# A nanobody against 6-carboxy-5,6,7,8-tetrahydropterin synthase

The target was 6-carboxy-5,6,7,8-tetrahydropterin synthase from Bacillota.

Target sequence: MFEIAVKTRFAAAHFLSGYKGPCASLHGHTWQVEVTFKGQNLDHSGMLLDFKEVKEKVRNIVDELDHVNLNDLTPFQKGGEDNPTAENLARYIYRRLKLEFSAHEPFVKITAVRVWESPDASASYLEE

Starting nanobody sequence: EVQLVESGGGLVQAGGSLRLSCVASGITIDKKLMAWYRQPPGNERDWVATIVGDLIYYADSVKGRFTVSRDNAKNTLYLQMNSLEPEDTATYYCWDQRRRIWGQGTLVTVSS

Backbone model:
């Protein structure tokens, strides 16, 4: 069993609806995202996945979140059910990336997305 | 020159149904993040629904009544609206999130 991971960052603002505190006001973070994949078998070049392909697909999704107010975007916008928390960001990014890597199943699977709201606090979304 | 053209709006009685279409040109909508918004008379645009690949998100106000779909062969996004209420009266817009492009809109009027 092999595991690979890639990290990237984006800058975005957010606020938490229905919350009483400083987080209810618009504020910004540099968010870090780590994406983890697992698989049993390497390709002919000795890779589980090409890091260039992985980084490109991850960046394309994360770039949609960069330099924006997250509360203006699916699924965090007014009228939806999700606040833009690190947990919900991790789940959203996971689900978006699963679409991008579905052609590699069952040989390689995305296993987790971890999102840091700050250098010392993170949330992960995993599917069993 | 990406263009989005909505159609299918009209007058319908409460409880009725309509299907809106958004024909895209200059892009392929397959796997793109596309959305429906609506603007009630005299109000701001409200989000209705989003589709990207197999992921579909609905605003709470339309969940269970509206269905988004697309036909990649026709490069067309659909919004099926059932159990329509007067509060659904609005101009409905198709939206390409990545390119920040709106269609011209199609008016839906739901009478009591």
């Amino acid at each position: 069993m092999f595991e690979i991971a890639v990290k990237t960052r984006f800058a975005a603002a957010h606020f938490l609806s229905g919350y009483k505190g400083p987080c209810a006001s618009l504020h910004g973070h540099t968010w870090q995202v780590e994406v983890t994949f697992k698989g049993q078998n390497l390709d002919h070049s000795g890779m589980l996945l090409d890091f260039k392909e992985v980084k490109e697909k991850v960046r394309n999704i994360v770039d949609e979140l960069d330099h924006v107010n997250l509360n203006d975007l699916t699924p965090f916008q007014k009228g939806g059910e999700d606040n833009p928390t690190a947990e919900n960001l991790a789940r959203y990014i996971y689900r978006r990336l699963k679409l991008e890597f579905s052609a590699h199943e069952p040989f390689v699977k995305i296993t987790a997305v971890r999102v840091w709201e700050s250098p010392d606090a993170s949330a992960s979304y995993l599917e069993e | 020159e990406v263009q989005l053209v909505e159609s299918g709006g009209g007058l319908v009685q409460a409880g009725g149904s309509l299907r809106l279409s958004c024909v895209a040109s200059g892009i392929t909508i397959d796997k793109k993040l596309m959305a429906w918004y609506r603007q009630p008379p005299g109000n701001e645009r409200d989000w209705v629904a989003t589709i990207v690949g197999d992921l579909i998100y609905y605003a709470d106000s339309v969940k269970g009544r509206f269905t988004v779909s697309r036909d990649n062969a026709k490069n067309t996004l659909y919004l099926q609206m059932n159990s329509l209420e007067p509060e659904d009266t609005a101009t409905y817009y198709c939206w390409d999130q990545r390119r920040r492009i709106w269609g011209q809109g199609t008016l839906v009027t739901v009478s009591s």

All structures and outcomes described here were computed, not measured, and real binding may differ from these predictions.

## The rim of the interface and the target's Thr74 loop

The first mutant combined Lys32Arg in the binder's CDR1 with Arg99Ala in its CDR3 (each chain is numbered sequentially). Neither original residue had a steady contact with the target. Built from the starting design, the mutant was predicted to be much the weaker binder. It had no reliable bound position, a loss that the contacts did not explain, and the starting design remained the running best.

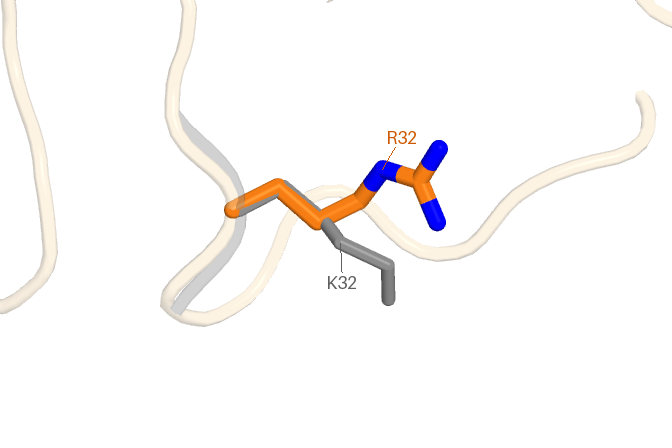
Lys32Arg is laid onto the earlier pose, with the old side chain gray and the new one orange; target residues, blue in close-ups, are too distant to appear. The close-ups each come from a single predicted structure, whose polar contacts are dashed; only those that persist from model to model count as bonds in the text.

The next mutant carried Met34Ile in CDR1 and Gly53Ala in CDR2. Met34 had no lasting contact, while Gly53 grazed the target's Leu99. Set against the running best, its computed binding was superior, and both swaps were carried forward. Ile34 also stayed clear of the target and Ala53 still only grazed Leu99, so the contacts offered no explanation. Alanine restricts the backbone more than glycine and may have steadied CDR2, but neither swap was tested alone.

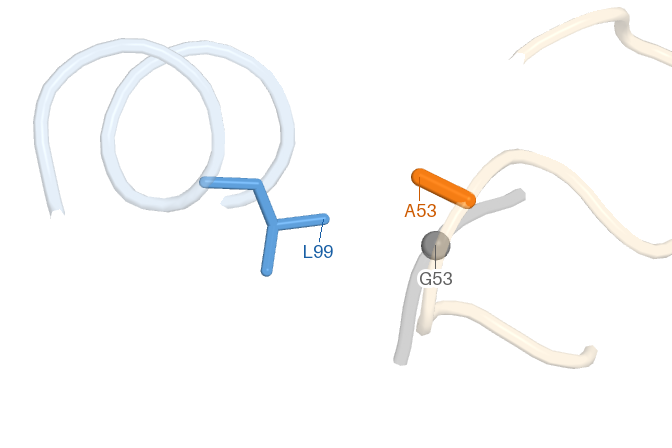
Gly53Ala is shown beside the target's Leu99.

Asp30Glu in CDR1 was paired with Tyr57Trp in CDR2. Asp30 made no steady contact, whereas Tyr57 lay against the target's loop residues Thr74 and Pro75 and its helical Tyr92. The predicted verdict was a severely impaired binder, and the pair was dropped. No dependable complex emerged. The larger indole may have been hard to accommodate in this design, although the change at position 30 could not be excluded.

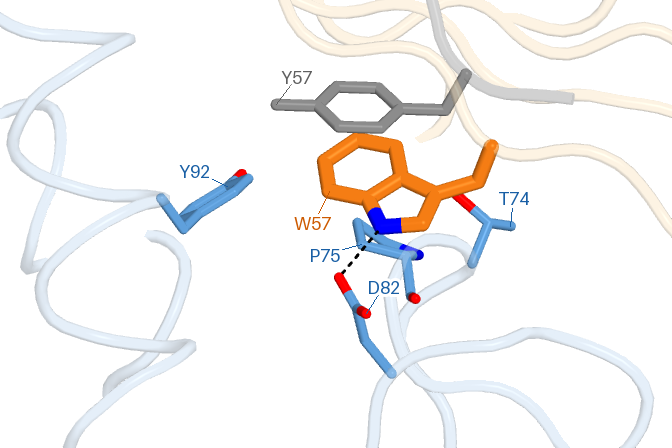
Tyr57Trp is shown with the target's Thr74, Pro75, Asp82 and Tyr92.

Leu33Phe in CDR1 was tried with Arg99Ala. Leu33 lightly touched the target's Glu64, Thr74, Tyr92 and Arg96, and the binder's Arg99 had no steady partner. These swaps yielded a binder modelled to grip far less firmly than the running best, with no settled placement. Arg99Ala had now featured in two losses, which hinted at an indirect role for the arginine in these designs without establishing one.

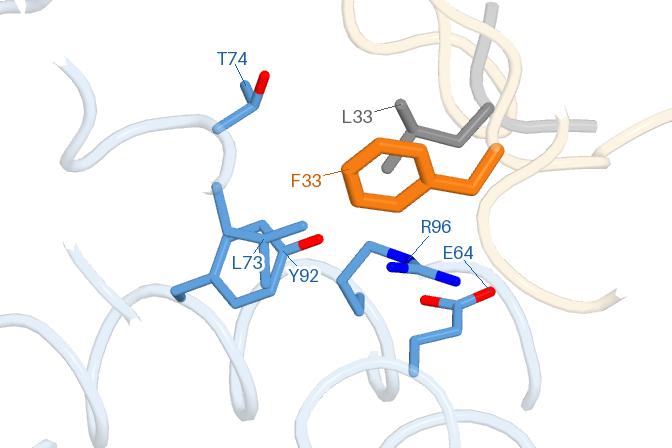
Leu33Phe is shown among the target's Glu64, Leu73, Thr74, Tyr92 and Arg96.

## The face toward the target's Arg96 helix

A broader mutant combined Leu33Tyr, Val52Ile, Leu55Ala and Arg98His. Alongside the loosely engaged Leu33, Val52 in CDR2 rested on the target's Arg96, and Leu55 on its Arg95, Arg96 and Leu99. Arg98 in CDR3 brushed the target's Asn60, Asp63 and Glu64. The combination was expected to weaken binding greatly and was discarded. It could not be placed with confidence, and with all three CDRs altered, no single swap could be blamed.

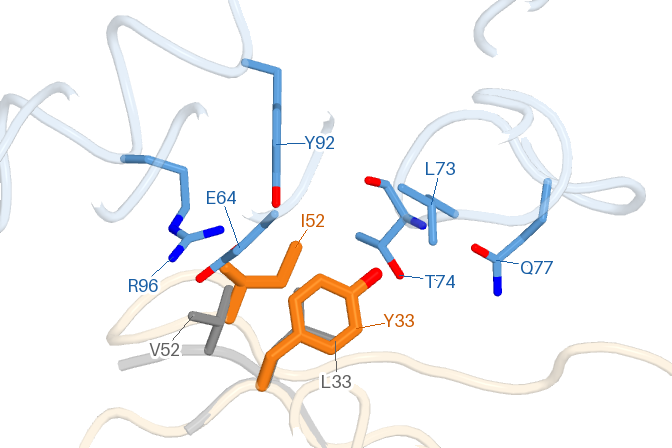
Leu33Tyr and Val52Ile are laid onto the earlier pose, near target residues including Glu64, Thr74, Tyr92 and Arg96.

Asp54Ile in CDR2 and Gln97Val in CDR3 replaced polar side chains with branched hydrophobic ones. Asp54 had only just reached the target's Leu99, and Gln97 had leaned on its Leu73. Derived from the running best, this mutant was predicted to be by far the weaker binder. Its position on the target was unresolved. Although both sites faced leucines, branching close to the backbone may have disturbed the binder's loops, or valine may have lacked glutamine's reach.

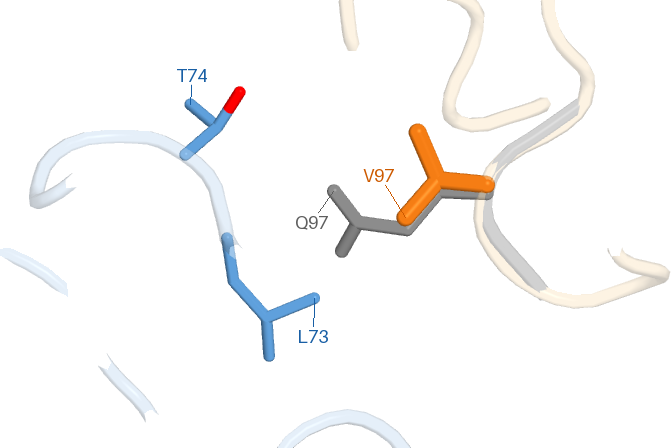
Gln97Val is laid onto the earlier pose beside the target's Leu73 and Thr74.

Leu33Phe returned, this time with Tyr57Leu. Leu33 had only glancing contacts, while Tyr57 covered the target's Thr74, Pro75 and Tyr92. Against the running best, computed binding was greatly inferior, and neither swap was kept. No trustworthy pose was found. Leucine lacks the flat aromatic face that often suits a proline-containing surface, so the loss of that face was one plausible cause.

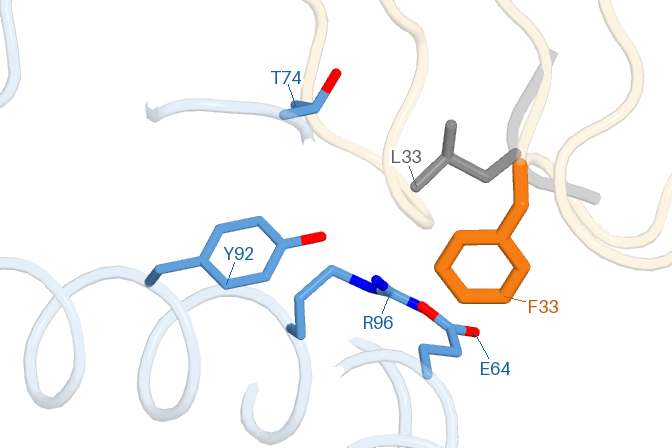
Leu33Phe is laid onto the earlier pose among the target's Glu64, Thr74, Tyr92 and Arg96.

Leu55Val shortened the side chain lying along the target's Arg95, Arg96 and Leu99, and the accompanying Arg98Leu removed a positive charge near its Asn60, Asp63 and Glu64. The prediction was a heavily impaired binder, leaving the running best unchanged. The mutant had no well-defined binding mode. Reduced reach toward the helix and a hydrophobic group beside acidic residues were both possible reasons.

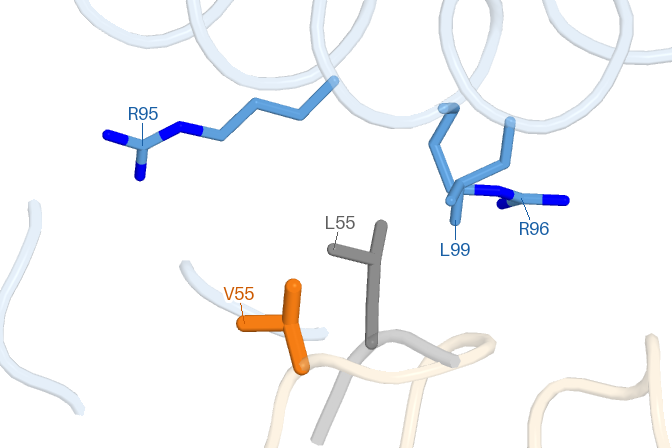
Leu55Val is shown against the target's Arg95, Arg96 and Leu99.

Lys32Arg and Leu33Phe were then combined in CDR1. Lys32 had no steady partner, and Leu33 skimmed the target's Glu64, Thr74, Tyr92 and Arg96. The pair yielded a binder predicted to grip far more firmly, and it became the running best.

The nanobody shifted on the target. Phe33 settled against the target's Leu73 and Pro75, a nonpolar surface suited to a phenyl ring, while Arg32 just reached its Arg96. The binder's Lys31 gained a backbone hydrogen bond to the target's Arg96 and packing against its Leu99. Framework Trp47 exchanged the target's Gly79 for Thr74, and the binder's Leu55 left Arg95 and Arg96 of the target. Since each swap had lost with other partners, the gain probably depended on their combination and the new pose.

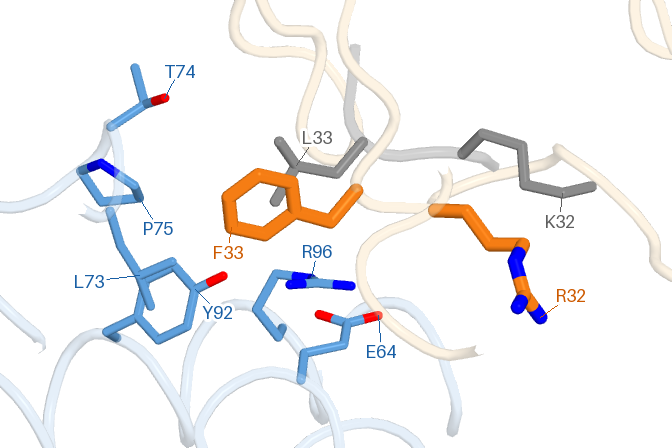
Leu33Phe and Lys32Arg are shown with the target's Glu64, Leu73, Thr74, Pro75, Tyr92 and Arg96.

## The central patch and the target's Glu64 helix

Val52Ala and Tyr57Leu both reduced side chains in CDR2. In the shifted pose, Val52 sat against the target's Tyr92 and Arg96, and Tyr57 against its Thr74. The swaps were expected to weaken binding sharply and were not retained. No convincing complex formed, possibly because the smaller residues left the centre of the interface underfilled.

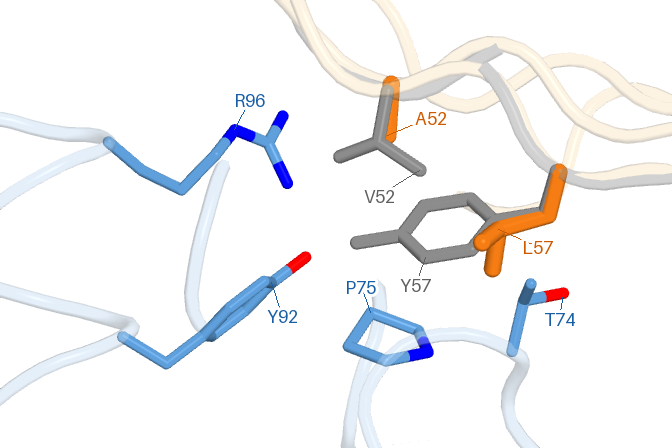
Tyr57Leu and Val52Ala are laid onto the earlier pose with the target's Thr74, Pro75, Tyr92 and Arg96.

The next mutant carried Phe33Val, Ala53Arg, Tyr57Leu and Gln97Ser. Phe33 and Tyr57 together covered the target's loop from Leu73 to Pro75, and Ala53 grazed its Arg96 and Leu99. Gln97 now lay against the target's Glu64 and hydrogen-bonded to that residue's backbone. Made from the running best, the mutant was predicted to be much the weaker binder, and it lacked a reliable pose. Lost aromatic packing, a shorter polar side chain and a new positive charge near the target's Arg96 could each have contributed.

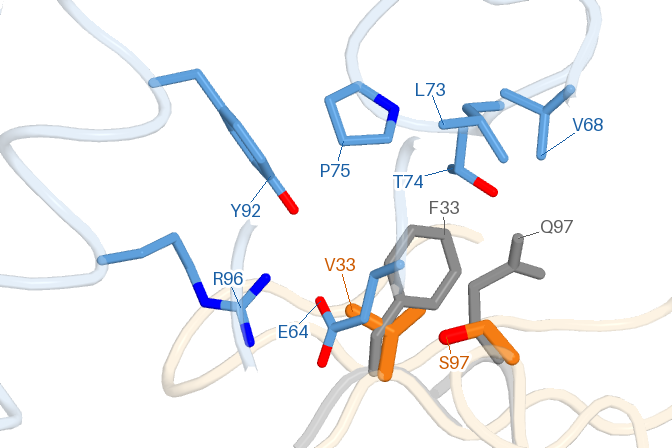
Phe33Val and Gln97Ser are laid onto the earlier pose, near target residues including Glu64, Val68, Leu73 and Pro75.

Tyr57Gln was paired with Arg98Leu. Tyr57 rested on the target's Thr74. Arg98 lay along the target's Asn60 and Glu64, hydrogen-bonding to the backbone of the former and forming a salt bridge with the latter, though close to the like charge of the target's Arg96. Compared with the running best, modelled binding was far inferior, and the bound position was uncertain. Leucine could supply neither polar interaction, which probably outweighed any relief of repulsion, although losing the ring at position 57 may also have mattered.

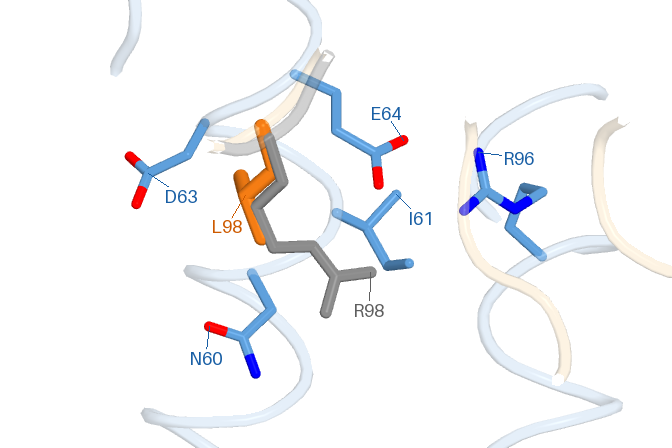
Arg98Leu is laid onto the earlier pose beside the target's Asn60, Ile61, Asp63, Glu64 and Arg96.

Lys31Val in CDR1 came with Val52Ile. Lys31 had bonded through its backbone to the target's Arg96 and leaned on its Leu99, while Val52 met its Tyr92 and Arg96. The computed verdict was a badly impaired binder, and the pair was set aside.

Here the pose moved. Ile52 kept the contacts of valine and added the target's Thr74, but Val31 had no steady contact, Phe33 came away from the target's Leu73 and Pro75, and Trp47 left its Thr74. Instead, Trp47 met the target's Gly79 and Gly80, and framework Glu44 formed a salt bridge with its Lys78. These framework contacts apparently could not replace those of CDR1.

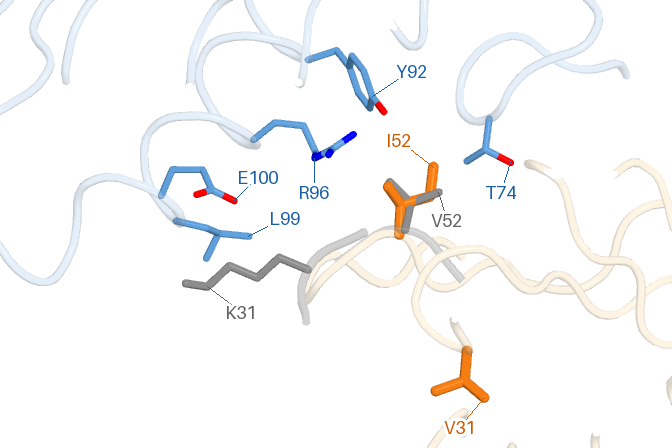
Val52Ile and Lys31Val are shown with the target's Thr74, Tyr92, Arg96, Leu99 and Glu100.

Ala53Thr and Gln97Gly followed. Ala53 lightly touched the target's Arg96 and Leu99, and Gln97 held its Glu64 by packing and by a hydrogen bond to the backbone. The swaps gave a binder expected to hold the target far less firmly than the running best, with no clear docking position. Glycine removed the bonding side chain and may have loosened CDR3, while threonine may have crowded CDR2.

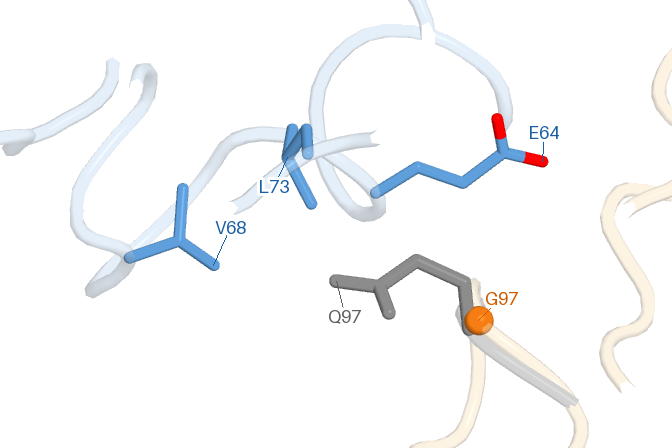
Gln97Gly is laid onto the earlier pose near the target's Glu64, Val68 and Leu73.

## The CDR1 and CDR2 surface

Phe33Tyr and Thr50Asp added polarity opposite the target's loop. Phe33 covered the target's Leu73 and Pro75, and Thr50 in CDR2 both touched and hydrogen-bonded to its Thr74. The pair was expected to weaken binding greatly and was not carried forward. The complex could not be modelled reliably. Burying a hydroxyl or a carboxylate without a suitable partner is costly, and either could have accounted for the loss.

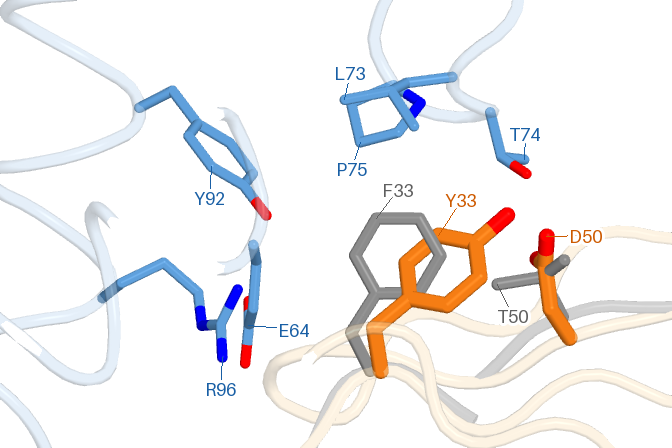
Phe33Tyr and Thr50Asp are laid onto the earlier pose, near target residues including Leu73, Thr74 and Pro75.

Another mutant combined Asp30Glu, Lys31Asn, Tyr57Trp and Arg99Ala. Asp30 and Arg99 had no steady contacts, Lys31 engaged the target's Arg96 and Leu99, and Tyr57 lay on its Thr74. Built from the running best, this mutant was predicted to be the stronger binder, and all four swaps were kept.

Asn31 preserved the contacts of lysine and added hydrogen bonds to the backbone and side chain of the target's Arg96 and to its Glu100. An amide can both donate and accept hydrogen bonds, which suited these neighbouring basic and acidic residues. Trp57 reached the target's Pro75 as well as Thr74, while Glu30 and Ala99 remained unengaged. The contacts pointed to positions 31 and 57, though no swap was isolated. The other three swaps accompanying Lys31Asn had all appeared in earlier losses, so the shifted pose or the asparagine may have made them acceptable.

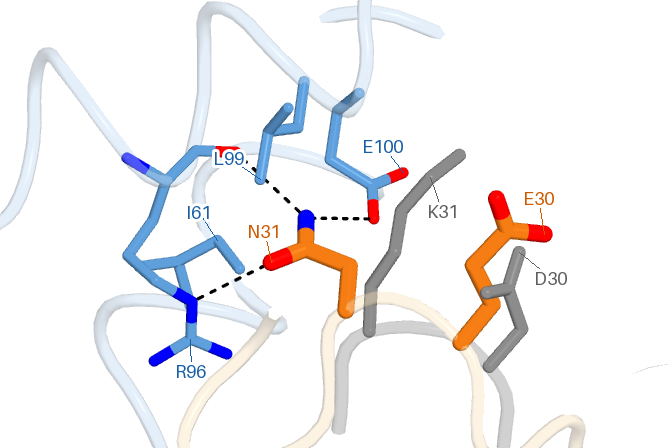
Lys31Asn and Asp30Glu are shown with the target's Ile61, Arg96, Leu99 and Glu100.

Arg32Asp was tried with Val52Met. Arg32 brushed the target's Glu64 and Arg96, and Val52 sat against its Tyr92 and Arg96. Set against the running best, predicted binding was far inferior, and no secure pose remained. Aspartate may have been repelled by the target's Glu64, or the longer methionine may have overfilled the space that valine occupied.

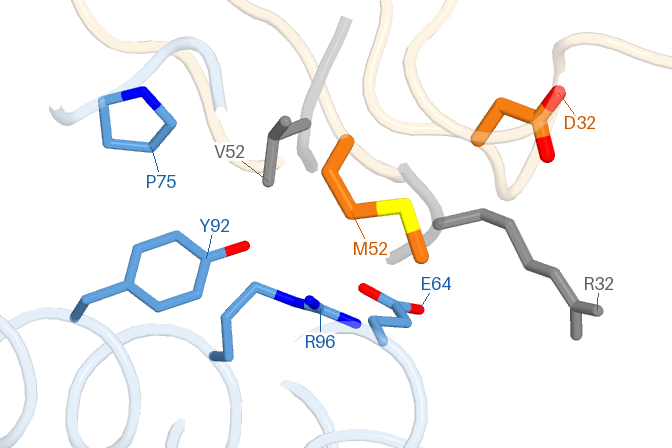
Val52Met and Arg32Asp are shown with the target's Glu64, Pro75, Tyr92 and Arg96.

## The interface as a whole

The best design overall carried Asp30Glu, Lys31Asn, Lys32Arg, Leu33Phe, Met34Ile, Gly53Ala, Tyr57Trp and Arg99Ala. It was predicted to bind far better than the starting nanobody, through a confidently modelled interface.

Final sequence: EVQLVESGGGLVQAGGSLRLSCVASGITIENRFIAWYRQPPGNERDWVATIVADLIWYADSVKGRFTVSRDNAKNTLYLQMNSLEPEDTATYYCWDQRARIWGQGTLVTVSS

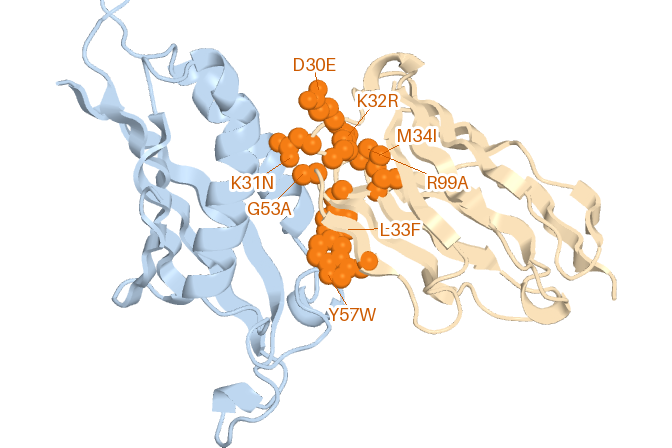
The final complex is shown with the target pale blue, the binder pale orange and the side chains that differ from the start as orange spheres.

The predictions favored a binder that covered the target's Leu73 to Pro75 loop with aromatic side chains: phenylalanine at 33, paired with arginine at 32, tryptophan at 47, and tyrosine or, in the final setting, tryptophan at 57. Threonine at 50 added a hydrogen bond to the target's Thr74. Along the neighbouring helix, they favored a compact valine at 52 against the target's Tyr92 and Arg96, and asparagine at 31 bonding to its Arg96 and Glu100. In CDR3 they favored long polar or basic side chains, with Gln97 and Arg98 engaging the target's Glu64 helix and Arg100 bonding to the backbone of its Asp63 and Asp66.

The predictions disfavored mutants that removed the ring at 57, resized Val52, shortened Gln97, replaced Arg98, placed tyrosine or valine at 33, put an acid at 32 or 50, or traded CDR1 contacts for framework ones. Because every mutant carried several swaps, these preferences were inferred from combinations, and a swap disfavored in one setting could still belong to a better design in another.